Mutating a minibinder against a Ciona Rieske protein

The target is a Rieske domain-containing protein from the sea squirt Ciona, and the sequence used here may cover just one domain of it. Its binding site spans helices, strands and loops, and mixes nonpolar side chains with acidic and basic ones. The binder is a helical minibinder of 94 residues.

Target sequence: MSQDHDRRLLDAGKKNLNQTQMKPKVWQFIGFKSIIETAMCQRVYASTCKKEDVALFFVRNKFYAINATCPHVGGPLDTIVDMEDLLRREVPHVICPWHHYVYNLETGIAEEGLKAEIYNVKVEEEKVYILHHAKLSLKPFETEI

Starting binder sequence: MRRSRVLREVLRRLDPEEARFLLEFVEENRELLERFAKVGGDEDVELLLRYIVATRRRWKEHHPDSKDEDLLEFLIEFFRKRFKRWIKAVRKRN

Structure prediction before any mutation:
């Protein structure tokens, strides 16, 4: 089965990037729904680096996953959103605590052309997966210092 | 209204200290929560209850030695001060 439709300009039969740098995105298992859904917001750690960590939200019985690093200057998006904003909007948003850019959790779009990466989330048999090229974990990967 | 289905579902998945905290919050704000439930319905009540738990969890991460009584007092007042705005936000959504 061809992987040609993963990226628009890379469908010339193969991904044109170094395969060790461009691992394909796969459904990464992160845990069971009954445990994960107890947190409105939490950080999901990437095995690769902090910039690939994911902020996972559970709002109104739906999961949303966005890059945990604000594209402006790197603020944390794994934060609790304002309750009034959650009540007002049909689509939840997260507000970066540093400069208060507001990111739509479905599209990743904010004001002034800022956009954070959105990740697909699925639940199968009470297991939660995020589509990501790095291994993901609810616990930080061990980095002894 | 005392222990709605939504409240029971949220409580079932909490550890005992979290459940106790949430129950105390609900008891202290019973009248306001009943009014909130009439406007927002089950989905918004669940969102509020999860918000209270999430706030306690974040607080404990930063202040592990803190007493629940202090945070509870703060959240009760915080909710009461925000109640009218939150009701208005729910009404404008639809």
């Amino acid at each position: 089965m061809s992987q040609d439709h993963d990226r628009r300009l890379l469908d010339a039969g193969k991904k044109n990037l170094n395969q060790t740098q461009m691992k394909p995105k796969v459904w990464q298992f992160i845990g069971f729904k009954s445990i994960i859904e107890t947190a409105m917001c939490q950080r999901v750690y990437a095995s690769t680096c902090k910039k690939e960590d994911v902020a996972l939200f559970f709002v109104r019985n739906k999961f949303y996953a966005i890059n945990a690093t604000c594209p402006h200057v790197g603020g944390p998006l794994d934060t609790i959103v304002d309750m009034e904003d959650l009540l007002r909007r049909e689509v939840p948003h997260v507000i970066c605590p540093w400069h208060h850019y507001v990111y739509n959790l479905e599209t990743g779009i904010a004001e002034e052309g800022l956009k954070a990466e959105i990740y697909n989330v699925k639940v199968e048999e009470e297991k939660v997966y995020i589509l990501h090229h790095a291994k993901l974990s609810l616990k930080p990967f061990e980095t002894e210092i | 209204m005392r222990r709605s289905r939504v409240l029971r579902e949220v409580l079932r998945r909490l550890d005992p200290e979290e459940a106790r905290f949430l129950l105390e919050f609900v008891e202290e704000n019973r009248e306001l929560l009943e009014r909130f439930a009439k406007v927002g319905g089950d989905e918004d009540v669940e969102l509020l209850l999860r918000y209270i738990v999430a706030t306690r969890r974040r607080w404990k991460e930063h202040h592990p030695d803190s007493k629940d009584e202090d945070l509870l007092e703060f959240l009760i007042e915080f909710f009461r001060k925000r109640f009218k705005r939150w009701i208005k936000a729910v009404r404008k959504r639809n």

All structures and outcomes below are model predictions, with no experimental test behind them. In each round a script mutates the parent sequence, meaning the best design so far, and the variant is compared with that parent.

1. What does Ala89Asp, in the binder's fourth helix, do? It is predicted to destabilize the complex severely. The alanine rests against target Arg88, but with aspartate the binder can no longer be placed reliably. An acid beside an arginine might look attractive, yet target Glu84 and Leu87 are also nearby and may make this a poor place for a carboxylate. The starting design remains the parent sequence.

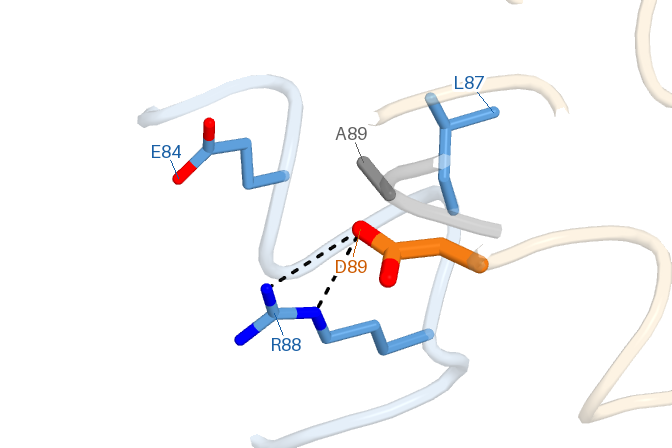
Ala89Asp beside target Glu84, Leu87 and Arg88, with the old side chain in gray, the new one in orange and target residues in blue. In every panel, a dashed line is a polar contact in that particular model; some don't hold up in repeat predictions, and the text doesn't count them.

2. How does Arg58Thr, in the third helix, fare? The variant is predicted to bind more weakly. Arginine hydrogen-bonds to the backbone of target Asp78 and lies against Ile80, whereas threonine touches only Thr79. Binder Tyr51 gains a hydrogen bond to the target's Val81 backbone, but this apparently cannot make up for arginine's reach along the loop.

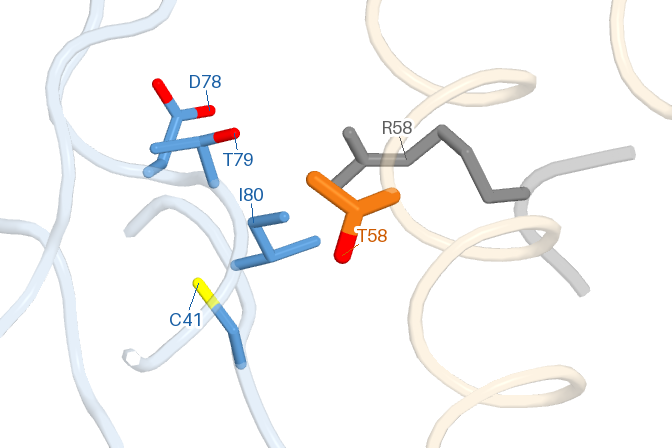
Arg58Thr with target Cys41, Asp78, Thr79 and Ile80.

3. What follows from Arg93Asn, near the binder's C-terminus? The mutation is computed to be unfavorable. Arginine donates a hydrogen bond to the backbone of target Leu87 and lies along target Arg88 and Arg89. Here asparagine only grazes that region, and binder Arg58 also loses touch with target Ile80. These losses probably explain the decline.

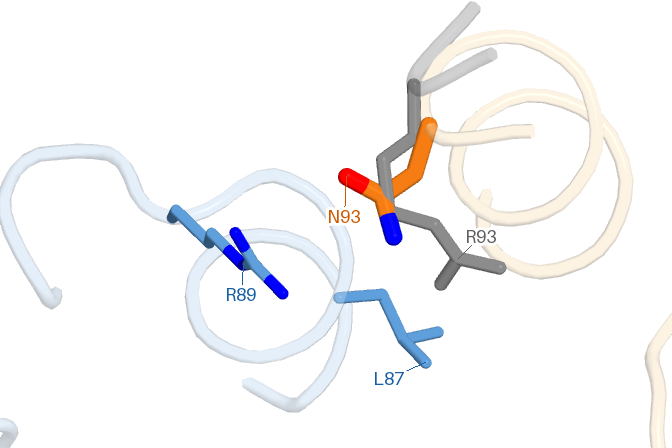
Arg93Asn near target Leu87 and Arg89, with the old binder overlaid on the new pose.

4. What happens with Ala89Arg in the binder? This is a far poorer predicted binder. Alanine's contact with target Arg88 gives way to a complex with no dependable arrangement. Repulsion from that arginine is plausible, and together with round 1 the result suggests that neither charge suits the position.

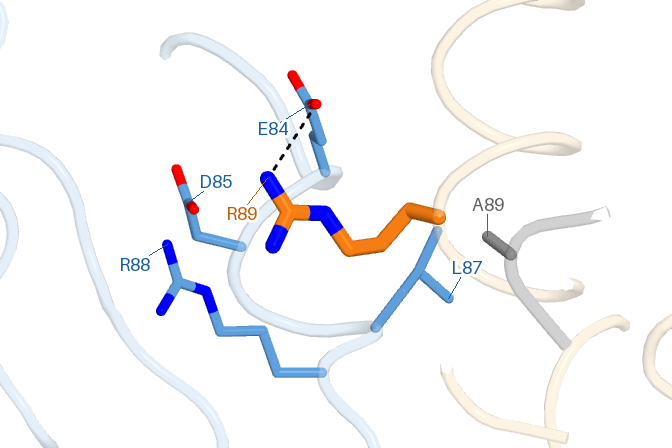
Ala89Arg among target Glu84, Asp85, Leu87 and Arg88.

5. What is the effect of Glu43Lys, in the third helix? It is predicted to be very damaging. The glutamate only brushes target Arg60, yet reversing its charge leaves the binder without a convincing docked position. Charges act at a distance, so a lysine here may be repelled even without close contact.

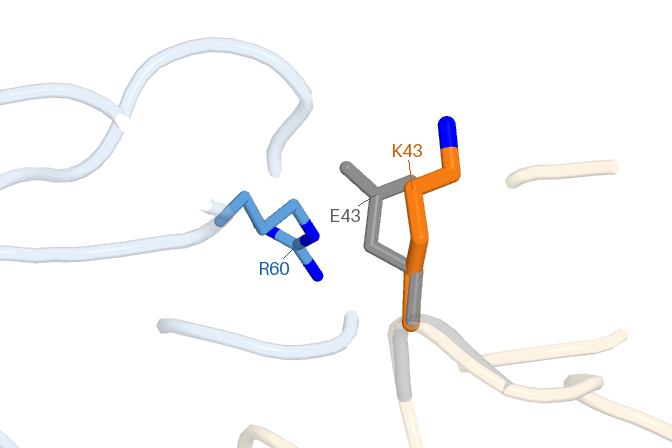
Glu43Lys near target Arg60, with the variant overlaid on the parent's pose.

6. How do Leu48Val, Arg85Tyr and Arg93Lys behave together? They are predicted to destabilize the complex greatly. In the parent sequence, Leu48 sits against target Met83, Arg85 skims target Glu84, and Arg93 bonds to the target's Leu87 backbone. The variant yields no trustworthy structure of the complex, so the blame cannot be divided.

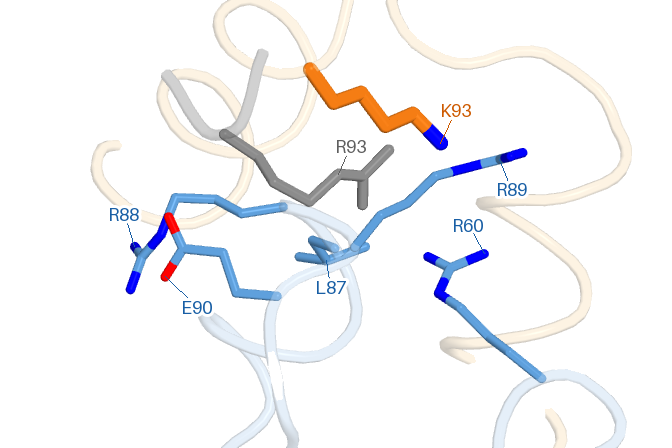
Arg93Lys with target Arg60, Leu87, Arg88 and Arg89.

7. What about Arg13Tyr, Arg50Lys and Arg57Trp? The variant is predicted to bind much more weakly. Binder Arg13 forms a salt bridge with target Glu37, while binder Arg50 and Arg57 hydrogen-bond to the backbones of target Glu37 and Thr38, respectively. With all three replaced, the docking becomes uncertain, perhaps because this polar attachment is disrupted.

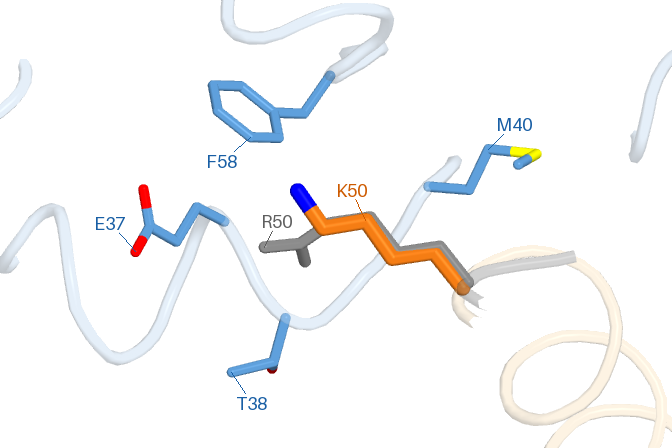
Arg50Lys near target Glu37, Thr38 and Met40, overlaid on the parent's pose.

8. Where does Tyr51Met, midway along the third helix, lead? It gives a poorer predicted binder. The tyrosine ring spans target Ile80 and Met83, while methionine keeps only Met83, suggesting that a broad ring covers this nonpolar patch better. Binder Glu61 and His62 gain hydrogen bonds to target Tyr45 and Asp78, but binder Arg57 loses its bond to target Thr38.

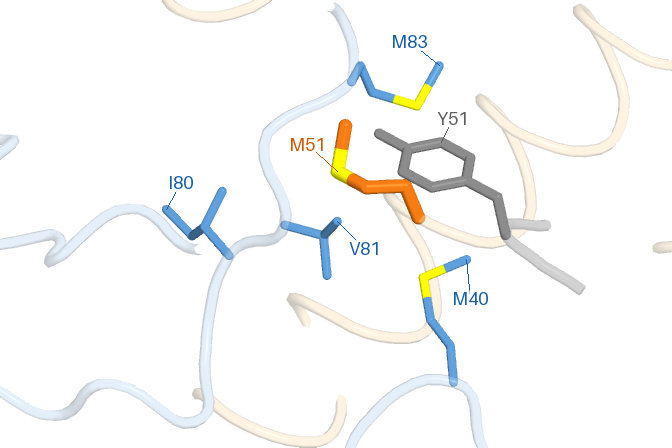
Tyr51Met with target Met40, Ile80, Val81 and Met83.

9. What comes of combining Arg13Thr, Arg58Pro and Arg93Asn? The set is computed to be highly unfavorable. It removes arginines that engage target Glu37, Asp78 and Leu87, and no reliable complex emerges. Proline may also distort the third helix, although only Arg93Asn has been examined alone.

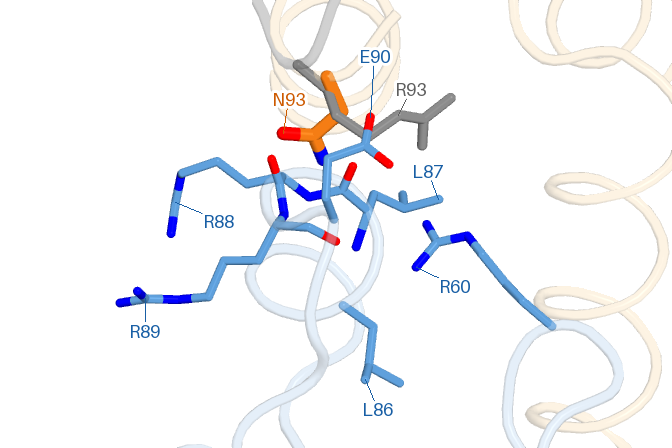
Arg93Asn near target Leu87, Arg88 and Arg89, overlaid on the parent's pose.

10. How does Arg58Ser compare with the parent sequence? It is predicted to bind more weakly. Serine hydrogen-bonds to target Thr79 in place of arginine's contacts with Asp78 and Ile80. Binder Tyr51 gains a bond to the target's Val81 backbone, while binder Trp86 loses touch with target Glu84. As in round 2, a short hydroxyl side chain seems an inadequate substitute beside the acidic loop residue.

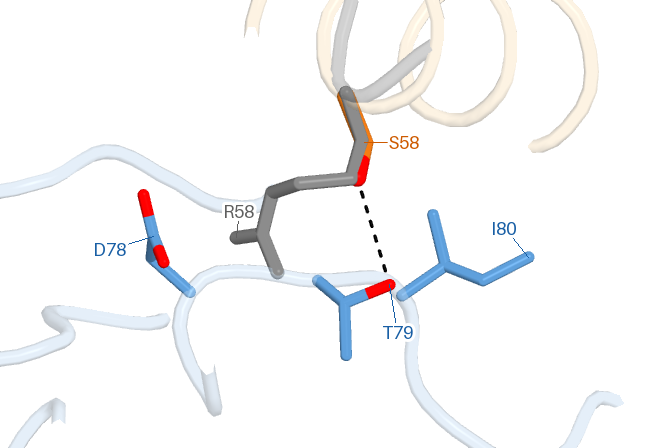
Arg58Ser beside target Asp78, Thr79 and Ile80, with the old binder overlaid on the new pose.

11. What does Ala54Asn do in the third helix? It is predicted to stabilize the complex. Asparagine keeps alanine's contact with target Met40 and adds a hydrogen bond to the backbone of Cys41, a likely source of the gain since a methyl group cannot make one. Binder Leu47 also picks up target Met40 and Val59, though binder Arg58 lets go of target Ile80. Asn54 joins the parent sequence.

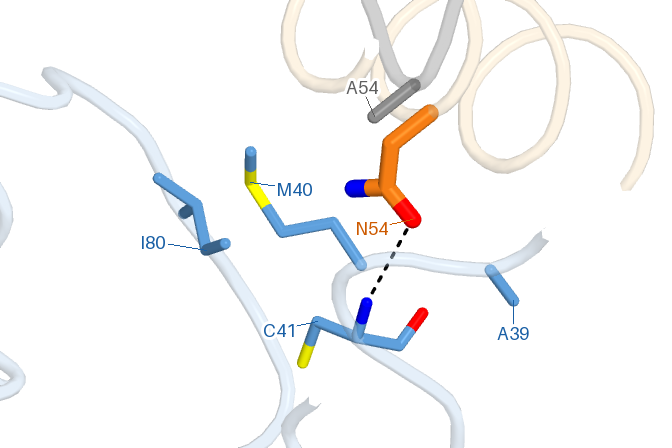
Ala54Asn with target Ala39, Met40, Cys41 and Ile80.

12. How does the binder respond to Ala89Ile? The mutation is predicted to be advantageous. Alanine touches only target Arg88, whereas isoleucine also reaches Glu84 and Leu87. Added nonpolar surface seems to suit a spot that rejected both charges, even though binder Leu47 loses its new contacts and Tyr51 loses a backbone hydrogen bond to target Val81. The parent sequence now carries Asn54 and Ile89.

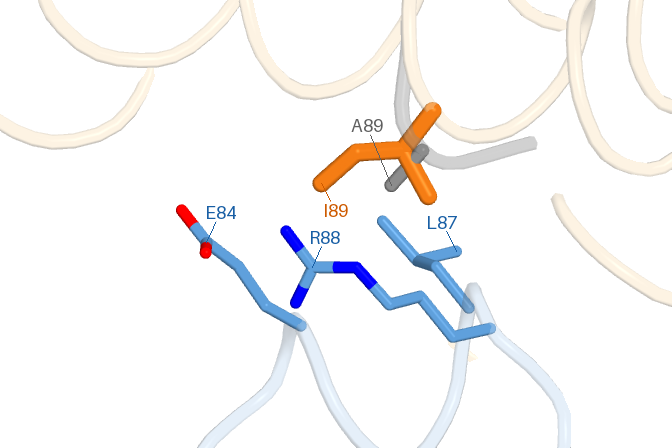
Ala89Ile beside target Glu84, Leu87 and Arg88, with the old binder overlaid on the new pose.

13. What results from Arg13Lys, Phe36Leu and Leu48Gln? The variant is a much poorer predicted binder. Lys13 keeps the contact with target Thr38 and makes a salt bridge with Glu37, but Leu36 loses phenylalanine's contact with target Leu87. Gln48 still meets target Met83, now with a polar side chain. Poorer nonpolar packing is a reasonable explanation, though no mutation is isolated.

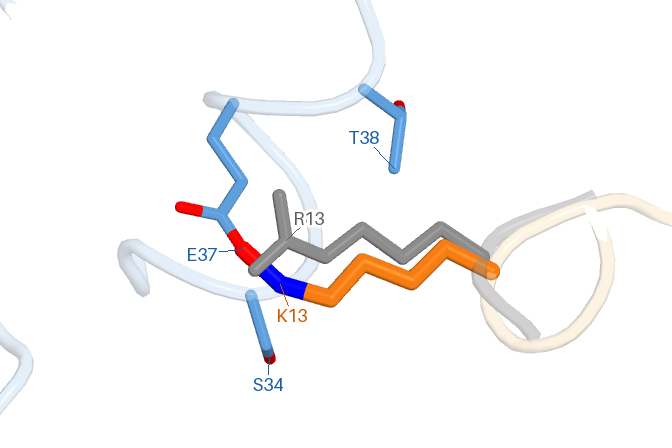
Arg13Lys near target Ser34, Glu37 and Thr38, with the old binder overlaid on the new pose.

14. How does Arg93Trp turn out? It is predicted to be strongly damaging. Arginine bonds to the target's Leu87 backbone and lies against target Arg89 despite their like charges. Tryptophan does neither and merely grazes target Arg88, so any relief from repulsion appears to be outweighed by the lost contacts.

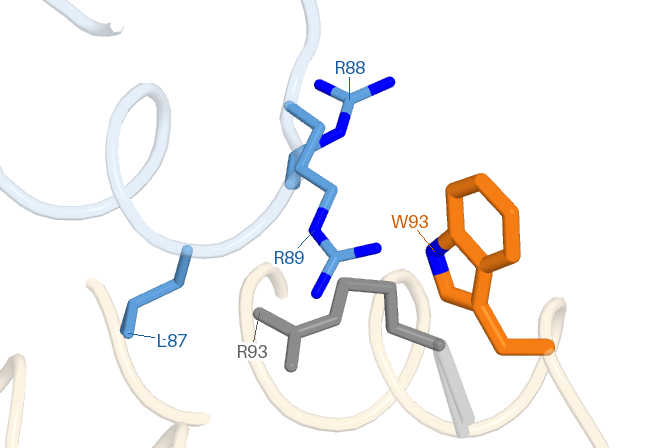
Arg93Trp with target Leu87, Arg88 and Arg89.

15. What do His62Tyr, Val90Leu and Arg93Asn do as a group? They are computed to be very unfavorable. Histidine engages target Pro76 and Asp78, but tyrosine finds no lasting partner in this variant. Leu90 hardly meets target Leu87, where valine fitted, and binder Ile89 loses target Arg88. Asn93 does keep the backbone hydrogen bond this time, so that bond alone is evidently not enough.

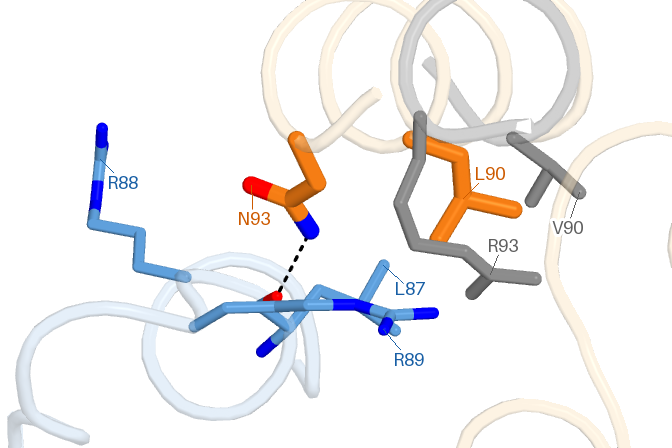
Arg93Asn and Val90Leu with target Leu87, Arg88 and Arg89.

16. What does the charge reversal Arg93Glu bring? It is predicted to destabilize the complex. Glutamate lies against target Arg88 and Arg89 without forming a salt bridge, and it cannot donate arginine's hydrogen bond to the Leu87 backbone. That loss seems to outweigh new links from binder Arg82 to target Glu84 and from binder Asn94 to target Arg89.

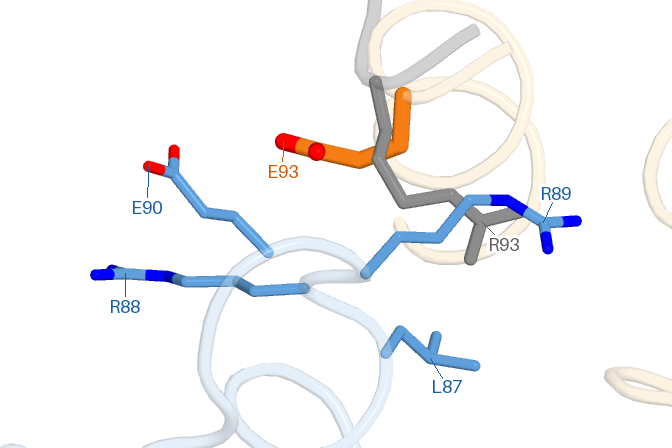
Arg93Glu near target Leu87, Arg88 and Arg89, with the old binder overlaid on the new pose.

17. How do Leu47Ile, Arg58Ser and Arg93Gln fare? The variant is predicted to bind far more weakly. Ile47 retains leucine's contacts with target Met83 and Leu86. Ser58, however, scarcely reaches the loop where the parent's arginine now forms a salt bridge with target Asp78, and Gln93 lacks the bond to target Leu87. Earlier rounds make the two lost arginines the likelier causes.

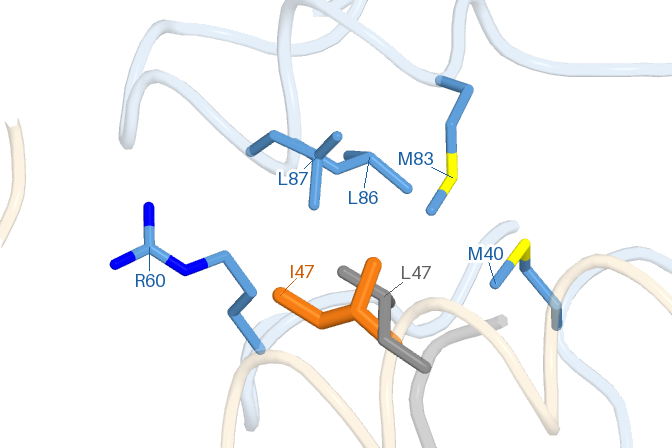
Leu47Ile among target Met40, Met83, Leu86 and Leu87.

18. What is the effect of Glu24Lys, Thr55Ile and His62Tyr? The variant is predicted to bind more tightly, and all three are kept. Binder position 24 has no persistent target contact before or after. Ile55 meets target Ile80 as threonine did, but with a wholly nonpolar side chain. Tyr62 gives up histidine's bond to the target's Asp78 backbone, still engages Pro76 and the Asp78 side chain, and adds a hydrogen bond to Arg43. Binder Tyr51 regains its bond to target Val81. No single mutation can take the credit, and round 15 suggests that Tyr62 depends on its context.

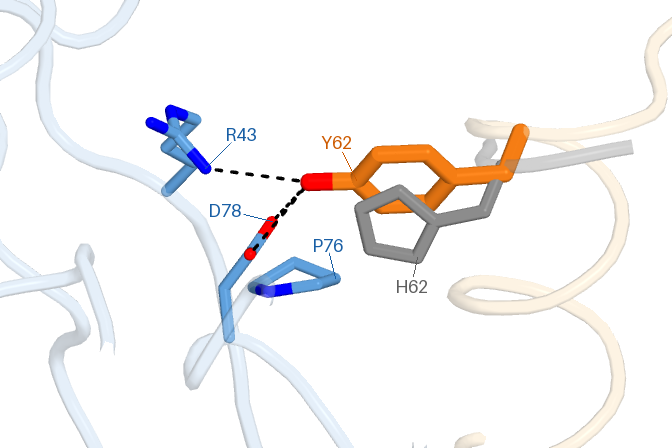
His62Tyr with target Arg43, Pro76 and Asp78.

The best design comes from round 18 and carries Glu24Lys, Ala54Asn, Thr55Ile, His62Tyr and Ala89Ile. It is a far better predicted binder than the starting design, and its interface is modelled with confidence.

Final binder sequence: MRRSRVLREVLRRLDPEEARFLLKFVEENRELLERFAKVGGDEDVELLLRYIVNIRRRWKEYHPDSKDEDLLEFLIEFFRKRFKRWIKIVRKRN

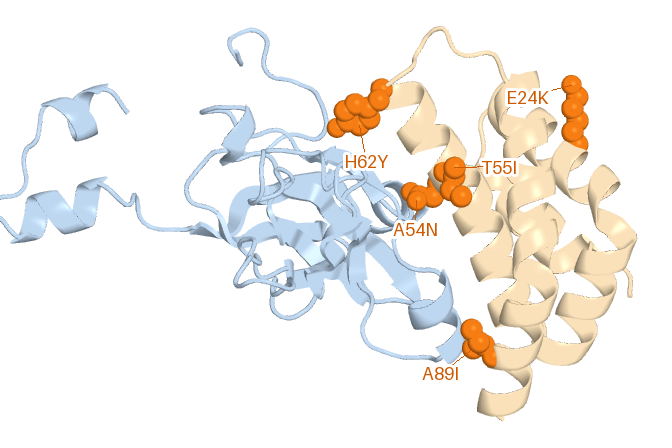
The final complex, with the target in pale blue, the binder in pale orange and side chains that differ from the start as orange spheres.

The predictions favor a binder whose third and fourth helices cover the target's Met40, Ile80, Met83, Leu86 and Leu87 with largely nonpolar side chains. Binder Leu47, Leu48, Tyr51, Ile55, Trp86, Ile89 and Val90 supply this surface. Single mutations support an aromatic ring at 51 and a branched nonpolar residue at 89, while the case for the others rests on modelled contacts and combined changes.

Around that center, the predictions favor side chains that hydrogen-bond to the target's backbone: binder Asn54 to Cys41, Arg58 to Asp78 and Arg93 to Leu87, with less direct evidence for Arg50 to Glu37 and Arg57 to Thr38. Complementary polar groups complete the rim. Binder Arg13 pairs with target Glu37, binder Glu43 with target Arg60 and Arg89, and binder Tyr62 with target Arg43 and Asp78.

The changes to avoid in the binder are a charge at 89, a lysine at 43, a methionine at 51, a short side chain at 58, and replacement of Arg93, even though it sits beside a target arginine.